# Side-chain swaps in a minibinder for a periplasmic heavy metal sensor

The binder covers a largely helical surface of a periplasmic heavy metal sensor, where nonpolar side chains lie among charged ones. The target sequence may be one domain of the protein, and the binder is a 77-residue minibinder.

Target: MRTWKRLGIGLLMTTMLIGGGMASAQQGPAKEADPFQSLGLSTDQRNKLDAAQGELTKTFGKLRDKVVDSDTKLRKLLVDKKASDKEIDQAANQLLATQGEVLLAQVRFRKALRQILEQGQLTKLSQGNGK

Starting binder: SEELLRRMRRIFLRVARERFGVDDEEEAERYFRAFMRRFRRLFPGALDPEDEEEESRALDDVRFYARSFLFLLFPFR

Folding the sequences together gives this model.
Amino acid sequence: MRTWKRLGIGLLMTTMLIGGGMASAQQGPAKEADPFQSLGLSTDQRNKLDAAQGELTKTFGKLRDKVVDSDTKLRKLLVDKKASDKEIDQAANQLLATQGEVLLAQVRFRKALRQILEQGQLTKLSQGNGK
Amino acid sequence: SEELLRRMRRIFLRVARERFGVDDEEEAERYFRAFMRRFRRLFPGALDPEDEEEESRALDDVRFYARSFLFLLFPFR
Repeated sequence: MRTWKRLGIGLLMTTMLIGGGMASAQQGPAKEADPFQSLGLSTDQRNKLDAAQGELTKTFGKLRDKVVDSDTKLRKLLVDKKASDKEIDQAANQLLATQGEVLLAQVRFRKALRQILEQGQLTKLSQGNGK
Repeated sequence: SEELLRRMRRIFLRVARERFGVDDEEEAERYFRAFMRRFRRLFPGALDPEDEEEESRALDDVRFYARSFLFLLFPFR
């Protein structure tokens, strides 16, 4: 029971952010927070966007524990006078590596958007969707 | 608790303003409400931590998922 709830958490974030078949059960919040709504997406573009957002959300779900745990570990070590400099350095390097994985995931999503959207749509999105 | 929710809101609004340029309070509040609906489903009981360690972890989760949530909305900010 509780294991199932934890396993499904990352997928719920994707569903709530994207309009589409999966979002039909979560339709209210997606309308208020959908910056892609005004871009005039074709059906094909919408499907590709949904897939890219799903992949990113899946990746974020896998990275969540690593980022939060590595950040928490470093902070605890820094206030613990018994912690060695080596332990602190190792925790800092792990946090940096995990943050790098998040950055690379974000860049992959941005590259996917460049492939999916037309130039005018991409420009509009980059300007905060017309302010 | 009400105080924990206020701290989560403060973190979210700061990320929204500083990382994503969401300066309009009413807009940011709408995003925060949408975020919290998803966050509470992801972390049932996050608003009822048993000790300070659980509370601190919930706030760390808010920092991570606020950035993730807002990045999906504003990937070029």

All structures and outcomes here are computed predictions, not measurements. Each design is compared with the current lead, initially the starting binder, and every swap is in the binder.

## Design 1: R38K + D61L

Binder R38 rests on target M16, and binder D61 forms a salt bridge with target R64. With R38K + D61L, the predicted complex is about as tight as before, so the lead stays.

K38 meets target L17, L61 lies against target R64, and binder R57 gains a salt bridge to target D65. These contacts may offset the lost charge pair.

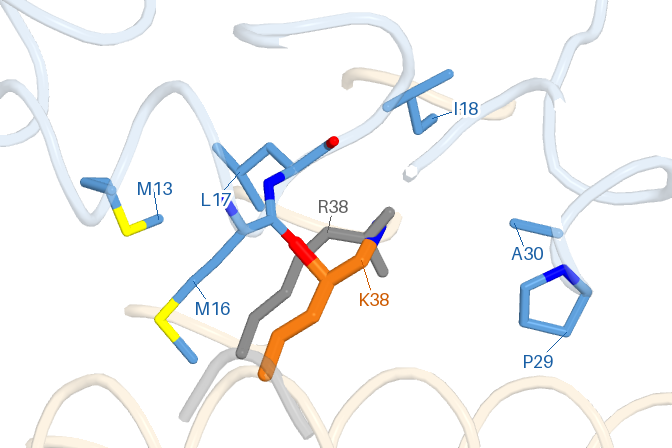
R38K near target M16 and L17, with the old side chain gray, the new one orange and target residues blue. Throughout, dashed lines are the polar contacts of just the one model drawn; a bond that most other predictions lack is treated as absent in the text.

## Design 2: R38K + F71T

Binder R38 contacts target M16, while binder F71 sits among target L56, F60, Q106, F109 and R110. Predicted binding is down for R38K + F71T, and the pair is dropped.

No reliable pose emerges. Threonine offers less nonpolar surface than phenylalanine, but neither swap can be singled out.

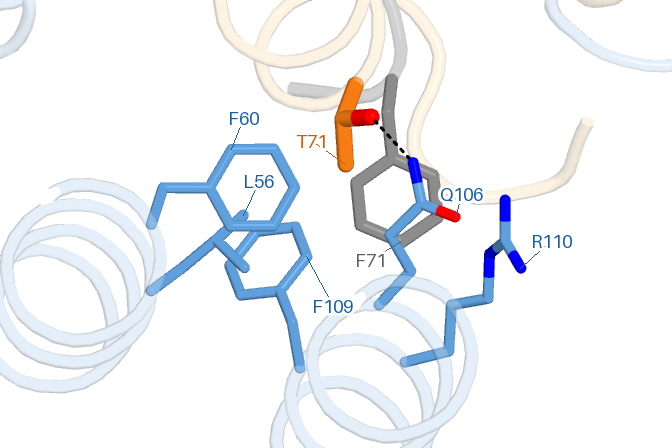
F71T among target L56, F60, Q106 and F109.

## Design 3: S68N + R77E

Binder S68 lies against target F60, and the binder's terminal R77 grazes target G128. Relative to the current lead, S68N + R77E weakens the modelled association and is not kept.

The binder's placement becomes uncertain. A polar amide may suit the aromatic neighbor poorly, though the charge reversal could also contribute.

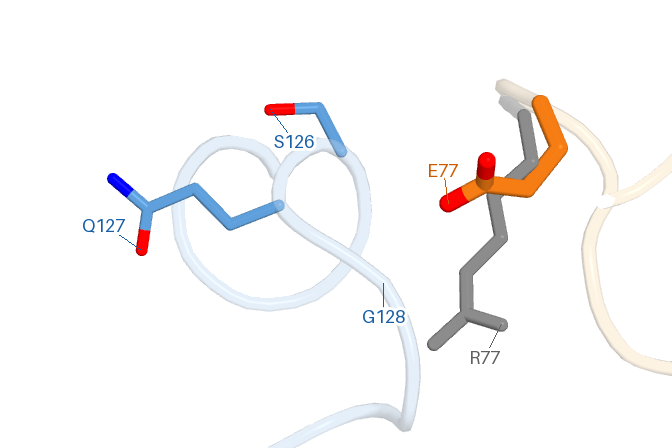
R77E beside target S126, Q127 and G128.

## Design 4: D60Y + F76Q

Binder D60 pairs with target R75, close to the like-charged target D71. Binder F76 nestles among target R110, L113, L122, L125 and S126. The D60Y + F76Q variant is predicted to engage the target far less strongly and is discarded.

Its pose is unresolved. Removing both a salt bridge and an aromatic ring from a leucine-rich patch plausibly explains the loss.

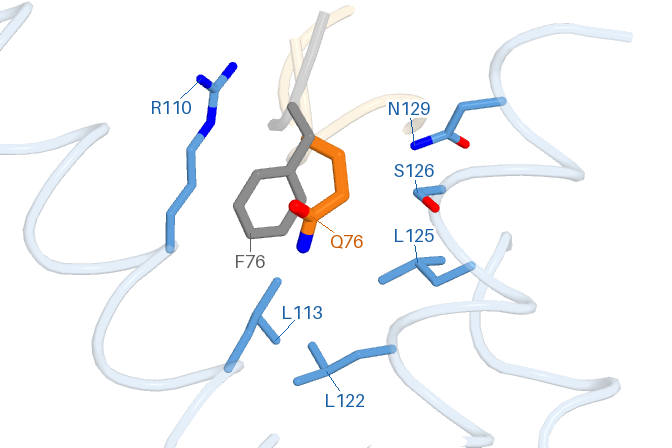
F76Q near target L113, L122 and L125.

## Design 5: R41E

Binder R41 leans on target M16. In the model, R41E appears neutral, leaving the lead unchanged.

E41 only brushes M16, and binder R57 gains a salt bridge to target D65. Tolerance of a charge reversal suggests that position 41 contributes little.

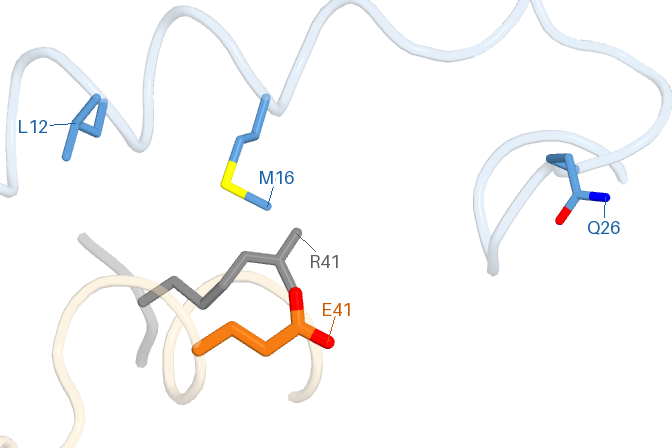
R41E near target L12, M16 and Q26.

## Design 6: R38E + R41W

Binder R38 and R41 both contact target M16. R38E + R41W seems to diminish predicted affinity and is set aside.

No dependable pose is available to explain this. Position 41 accepts glutamate, but that says little about a bulky tryptophan, so either swap could be responsible.

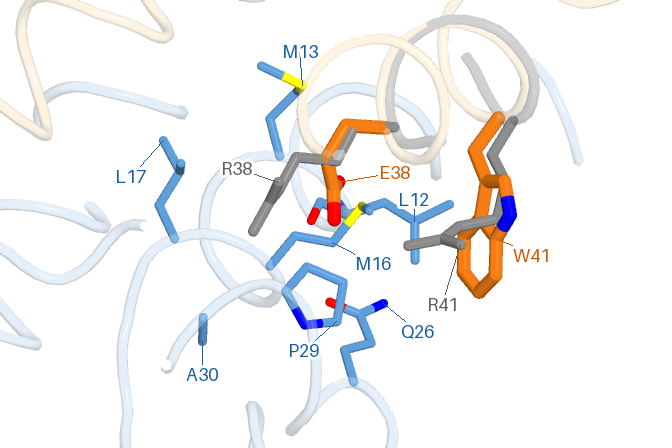
R38E + R41W near target M16 and L17, with the variant laid onto the earlier design's pose.

## Design 7: D61L + S68L

Binder D61 pairs with target R64, and binder S68 touches target F60. When D61L + S68L is introduced, the predicted complex is much tighter, and it becomes the current lead.

L68 reaches target L17, L56, T57 and F60, while L61 lies along target R64. Binder R57 pairs with target D65, binder E54 meets target K5, and binder R67 hydrogen-bonds to target Q99, although binder F71 leaves target F60. Leucine probably fills a nonpolar hollow that serine leaves open. The neutral D61L pairing in design 1 points toward S68L, without isolating it.

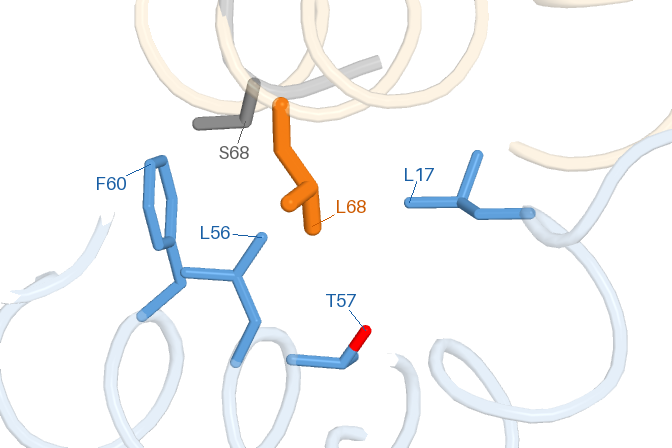
S68L among target L17, L56, T57 and F60.

## Design 8: R67I

Binder R67 hydrogen-bonds to target Q99 and contacts target V102. Predicted binding is up for R67I, which takes over as the current lead.

I67 settles against target F60, and binder L72 gains contact with target L56. Extending the nonpolar cluster around F60 apparently outweighs the lost hydrogen bond.

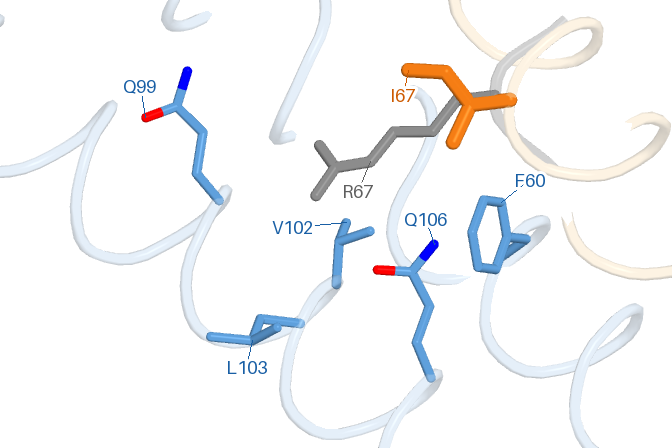
R67I near target F60, Q99 and V102.

## Design 9: L42V + L68I

Binder L42 touches target L12, M13 and M16, and binder L68 touches target L56, T57 and F60. L42V + L68I greatly weakens the modelled association, so both leucines stay.

V42 retains only M16, I68 retains only F60, and binder I67 loses F60. Both replacements branch close to the backbone, which may limit their reach.

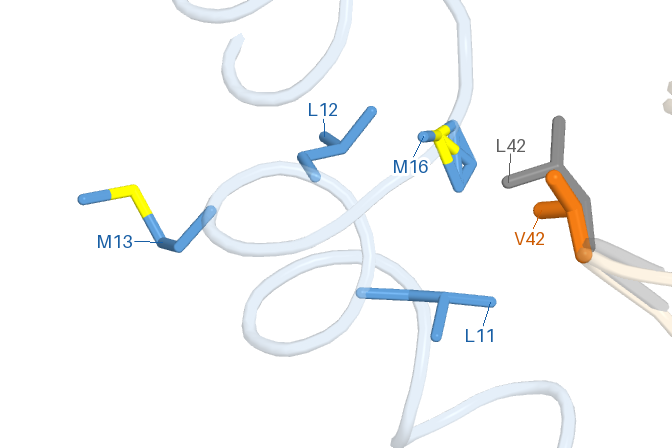
L42V near target L12, M13 and M16.

## Design 10: G45S + R57E

Binder G45 skims target W4. Binder R57 forms salt bridges with target D65 and D69, near the like-charged target R64. The G45S + R57E variant is predicted to engage the target less strongly and is not retained.

S45 finds no consistent partner, and E57 only grazes target M1, R2 and K5. Losing the pairing with the aspartates is a likely cause, although the glycine swap may contribute.

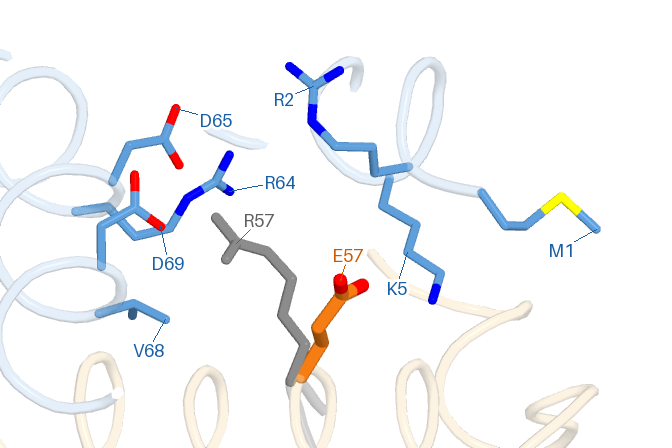
R57E with target R2, K5, D65 and D69.

## Design 11: L68F + F74H

Binder L68 contacts target L56, T57 and F60, while binder F74 rests on target N129. L68F + F74H appears to compromise modelled binding and is dropped.

F68 keeps the leucine's partners and adds target L17, and binder E53 pairs with target K76. However, binder I67 loses target F60, H74 scarcely reaches N129, and binder F76 loses its backbone hydrogen bond to N129. The ring at 68 may crowd its neighbor, or the histidine may loosen the tail.

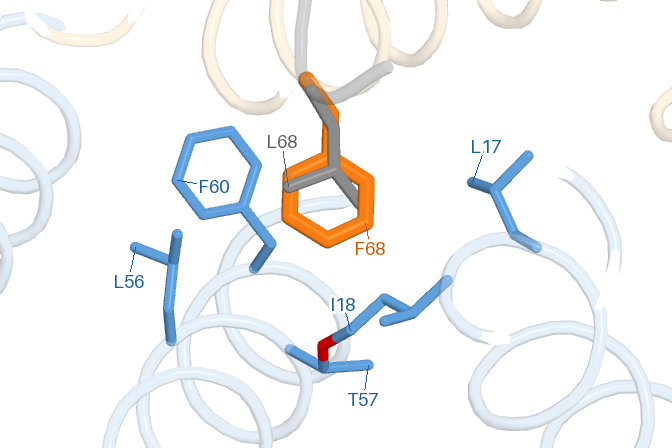
L68F among target L17, L56, T57 and F60.

## Design 12: F71T + L73I

Binder F71 contacts target L56, Q106, F109 and R110, and binder L73 touches target A33. F71T + L73I seems to leave predicted affinity intact, and the lead stands.

T71 loses R110 but keeps the other partners and hydrogen-bonds to Q106. I73 brushes target A33 and P35, and binder F64 gains target L63. The hydrogen bond may compensate for the missing ring in this background.

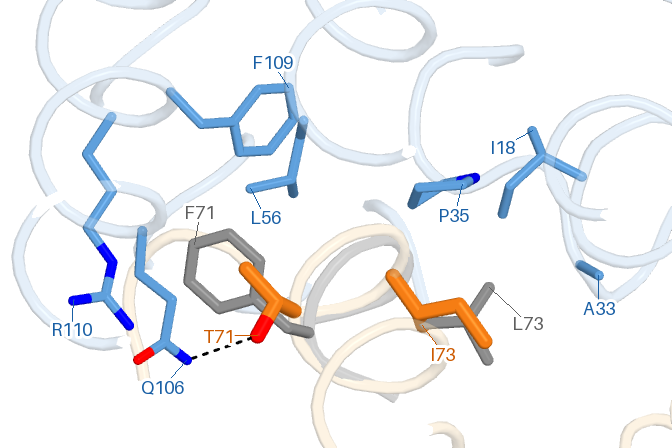
F71T + L73I with target A33, P35, Q106 and F109.

## Design 13: L42I + P44Y

Binder L42 lies against target L12, M13 and M16, and binder P44 just reaches target L12. With L42I + P44Y, the predicted complex is essentially no different, and neither swap is kept.

I42 contacts target I9 and L12, Y44 has no stable partner, and binder F43 loses target W4. This region seems to tolerate some repacking, including a beta-branched residue at 42.

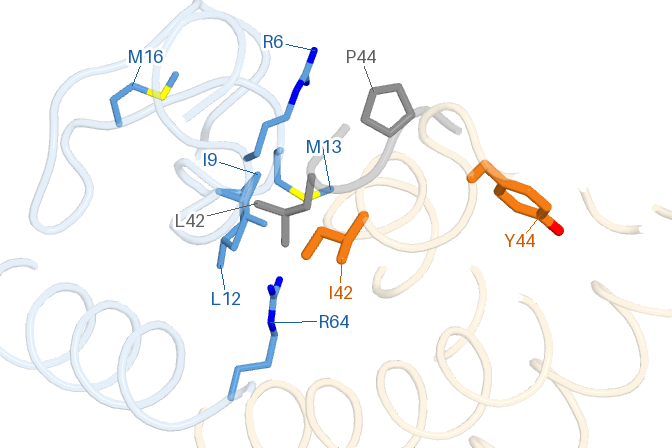
L42I + P44Y near target I9, L12, M13 and M16.

## Design 14: F64R + L73M

Binder F64 sits against target F60, R64 and V67, and binder L73 meets target A33. Predicted binding is sharply down for F64R + L73M, which is discarded.

The model cannot place this binder reliably. Arginine would bring positive charge into a nonpolar site beside target R64, a plausible cause, though L73M is not tested alone.

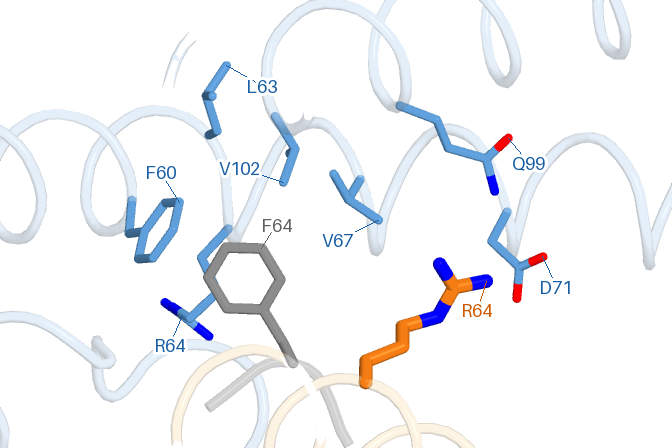
F64R near target F60, L63, R64 and V67.

## Design 15: L61D + L68D

Binder L61 lies along target R64, and binder L68 contacts target L56, T57 and F60. L61D + L68D greatly weakens the modelled association, and the lead is unchanged.

The pose shifts. D61 merely skims target V68, while D68 touches F60 and pairs with R64. Binder L42, F43 and D60 lose contacts, while binder E53 and F64 gain some. A carboxylate probably suits the nonpolar hollow poorly, even with a salt bridge available.

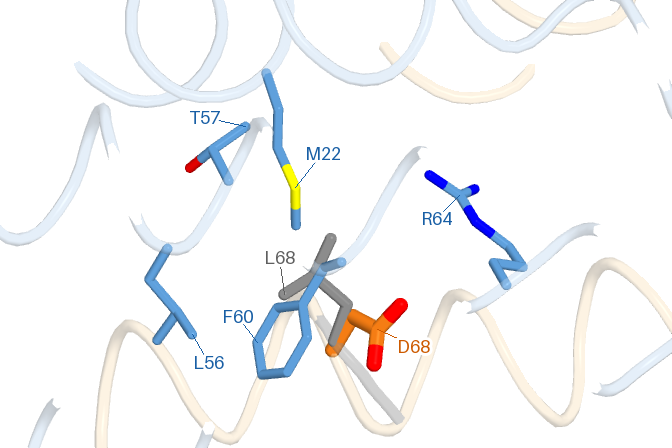
L68D near target L56, T57, F60 and R64.

## Design 16: E53D + Y65V

Binder E53 pairs with target R2, and binder Y65 rests on target R64. The E53D + Y65V variant is predicted to engage the target much less strongly and is set aside.

D53 pairs with target K76, and V65 meets target M13. Binder R41 and L68 gain target M16 and L17 respectively, but binder R57 loses target D65 and binder I67 loses target F60. The shorter side chains may leave the helix less well seated.

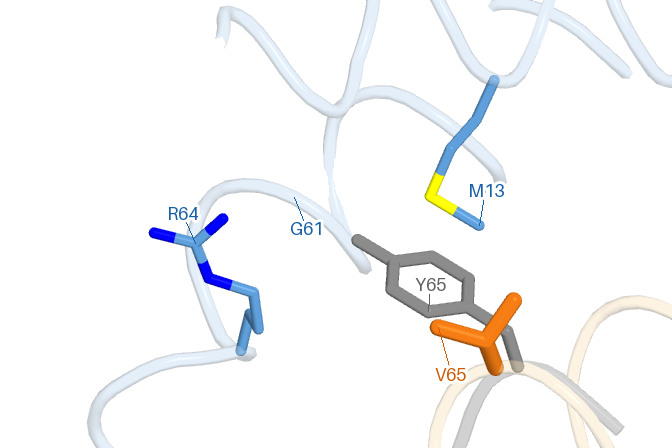
Y65V near target M13, G61 and R64.

## Design 17: R38K

Binder R38 now only grazes target M16 and A30. In the model, R38K appears neutral and is not carried forward.

K38 contacts M16 and hydrogen-bonds to the backbone of target T15. These contacts bring no evident benefit, suggesting that either basic residue serves here.

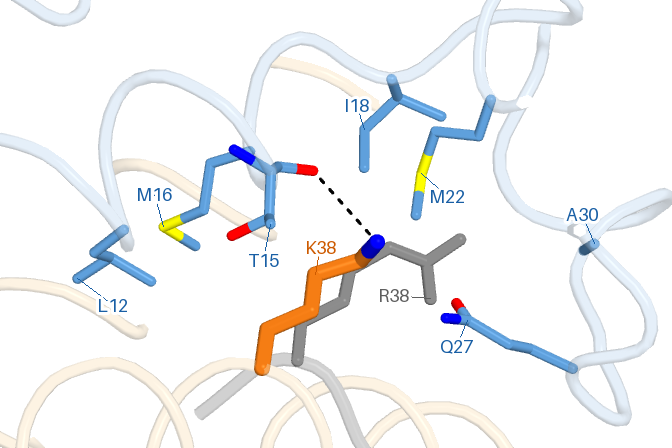
R38K near target T15, M16 and A30.

## Design 18: S56Q + F71T

Binder S56 has no consistent target partner, while binder F71 contacts target L56, Q106, F109 and R110. S56Q + F71T seems to enhance predicted affinity and becomes the current lead.

Q56 reaches target R75, and T71 hydrogen-bonds to Q106 while keeping L56 and F109. Binder E53 pairs with target K76, and binder F64 gains target L63. Glutamine's longer reach may help, but the gain belongs to the pair. F71T also appears in a weaker design and a neutral one, so its value may depend on context.

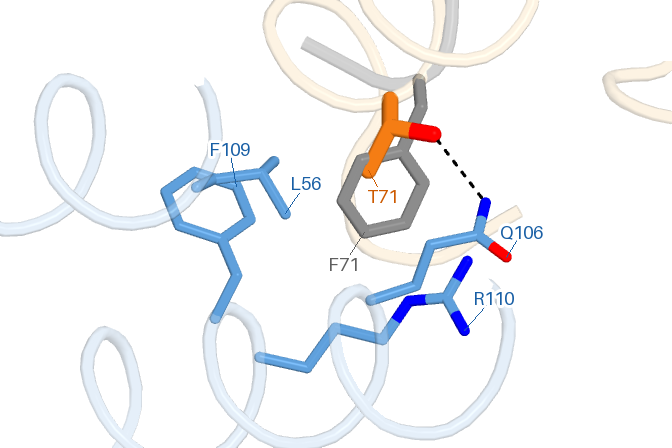
F71T among target L56, Q106, F109 and R110.

## Design 19: R37M + L68I

Binder R37 rests on target P29, and binder L68 contacts target L56, T57 and F60. With R37M + L68I, the predicted complex is much weaker, and the pair is dropped.

M37 has no steady partner, while I68 keeps the leucine's contacts. Binder F76 loses target R110, and binder R57 moves against the like-charged target K5. These changes do not clearly explain so large a loss. Both designs containing L68I fare poorly, hinting that shape matters at this position.

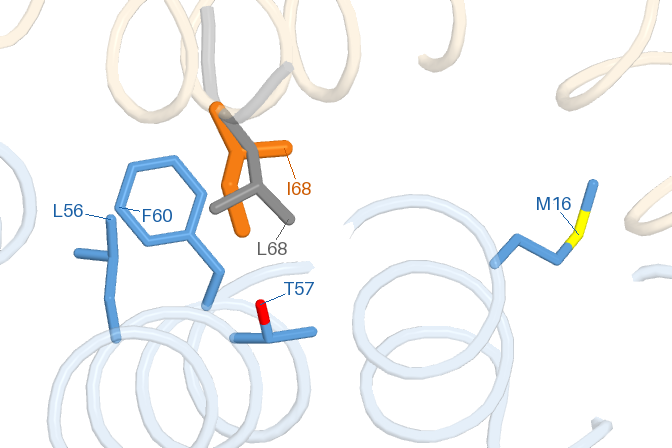
L68I near target L56, T57 and F60.

## The final design

The best design overall is design 18, which carries S56Q + D61L + R67I + S68L + F71T. Its interface is modelled with confidence, and its predicted binding is far stronger than the starting binder's.

Final binder: SEELLRRMRRIFLRVARERFGVDDEEEAERYFRAFMRRFRRLFPGALDPEDEEEEQRALDLVRFYAILFLTLLFPFR

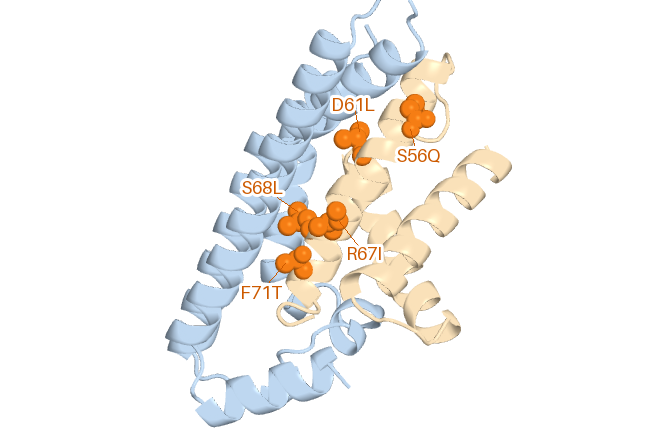
The final complex, with the target pale blue, the binder pale orange and the side chains that differ from the start as orange spheres.

## What the target wants from a binder

The predictions favor a nonpolar face on the binder's third helix, with F64, I67 and L68 gathered around target F60. Leucine is preferred at 68, and isoleucine over arginine at 67, the only gain traced to a single swap. Binder L61 and Y65 lie along target R64. Toward the tail, binder T71 can hydrogen-bond to target Q106, while binder P75 and F76 cover the nonpolar patch around target L113 and L125.

Around this core, the predictions favor complementary charges: binder R57 against target D65 and D69, and binder D60 against target R75, which binder Q56 also touches. Binder positions 38, 41 and 42 accept some substitutions without predicted gain.

The swaps to avoid are charge at binder position 64 or 68, other departures from leucine at 68, an acid at 57, a small side chain at 65 and a polar one at 76. Each comes from a paired swap, so these cautions describe the weaker predicted designs without establishing individual causes.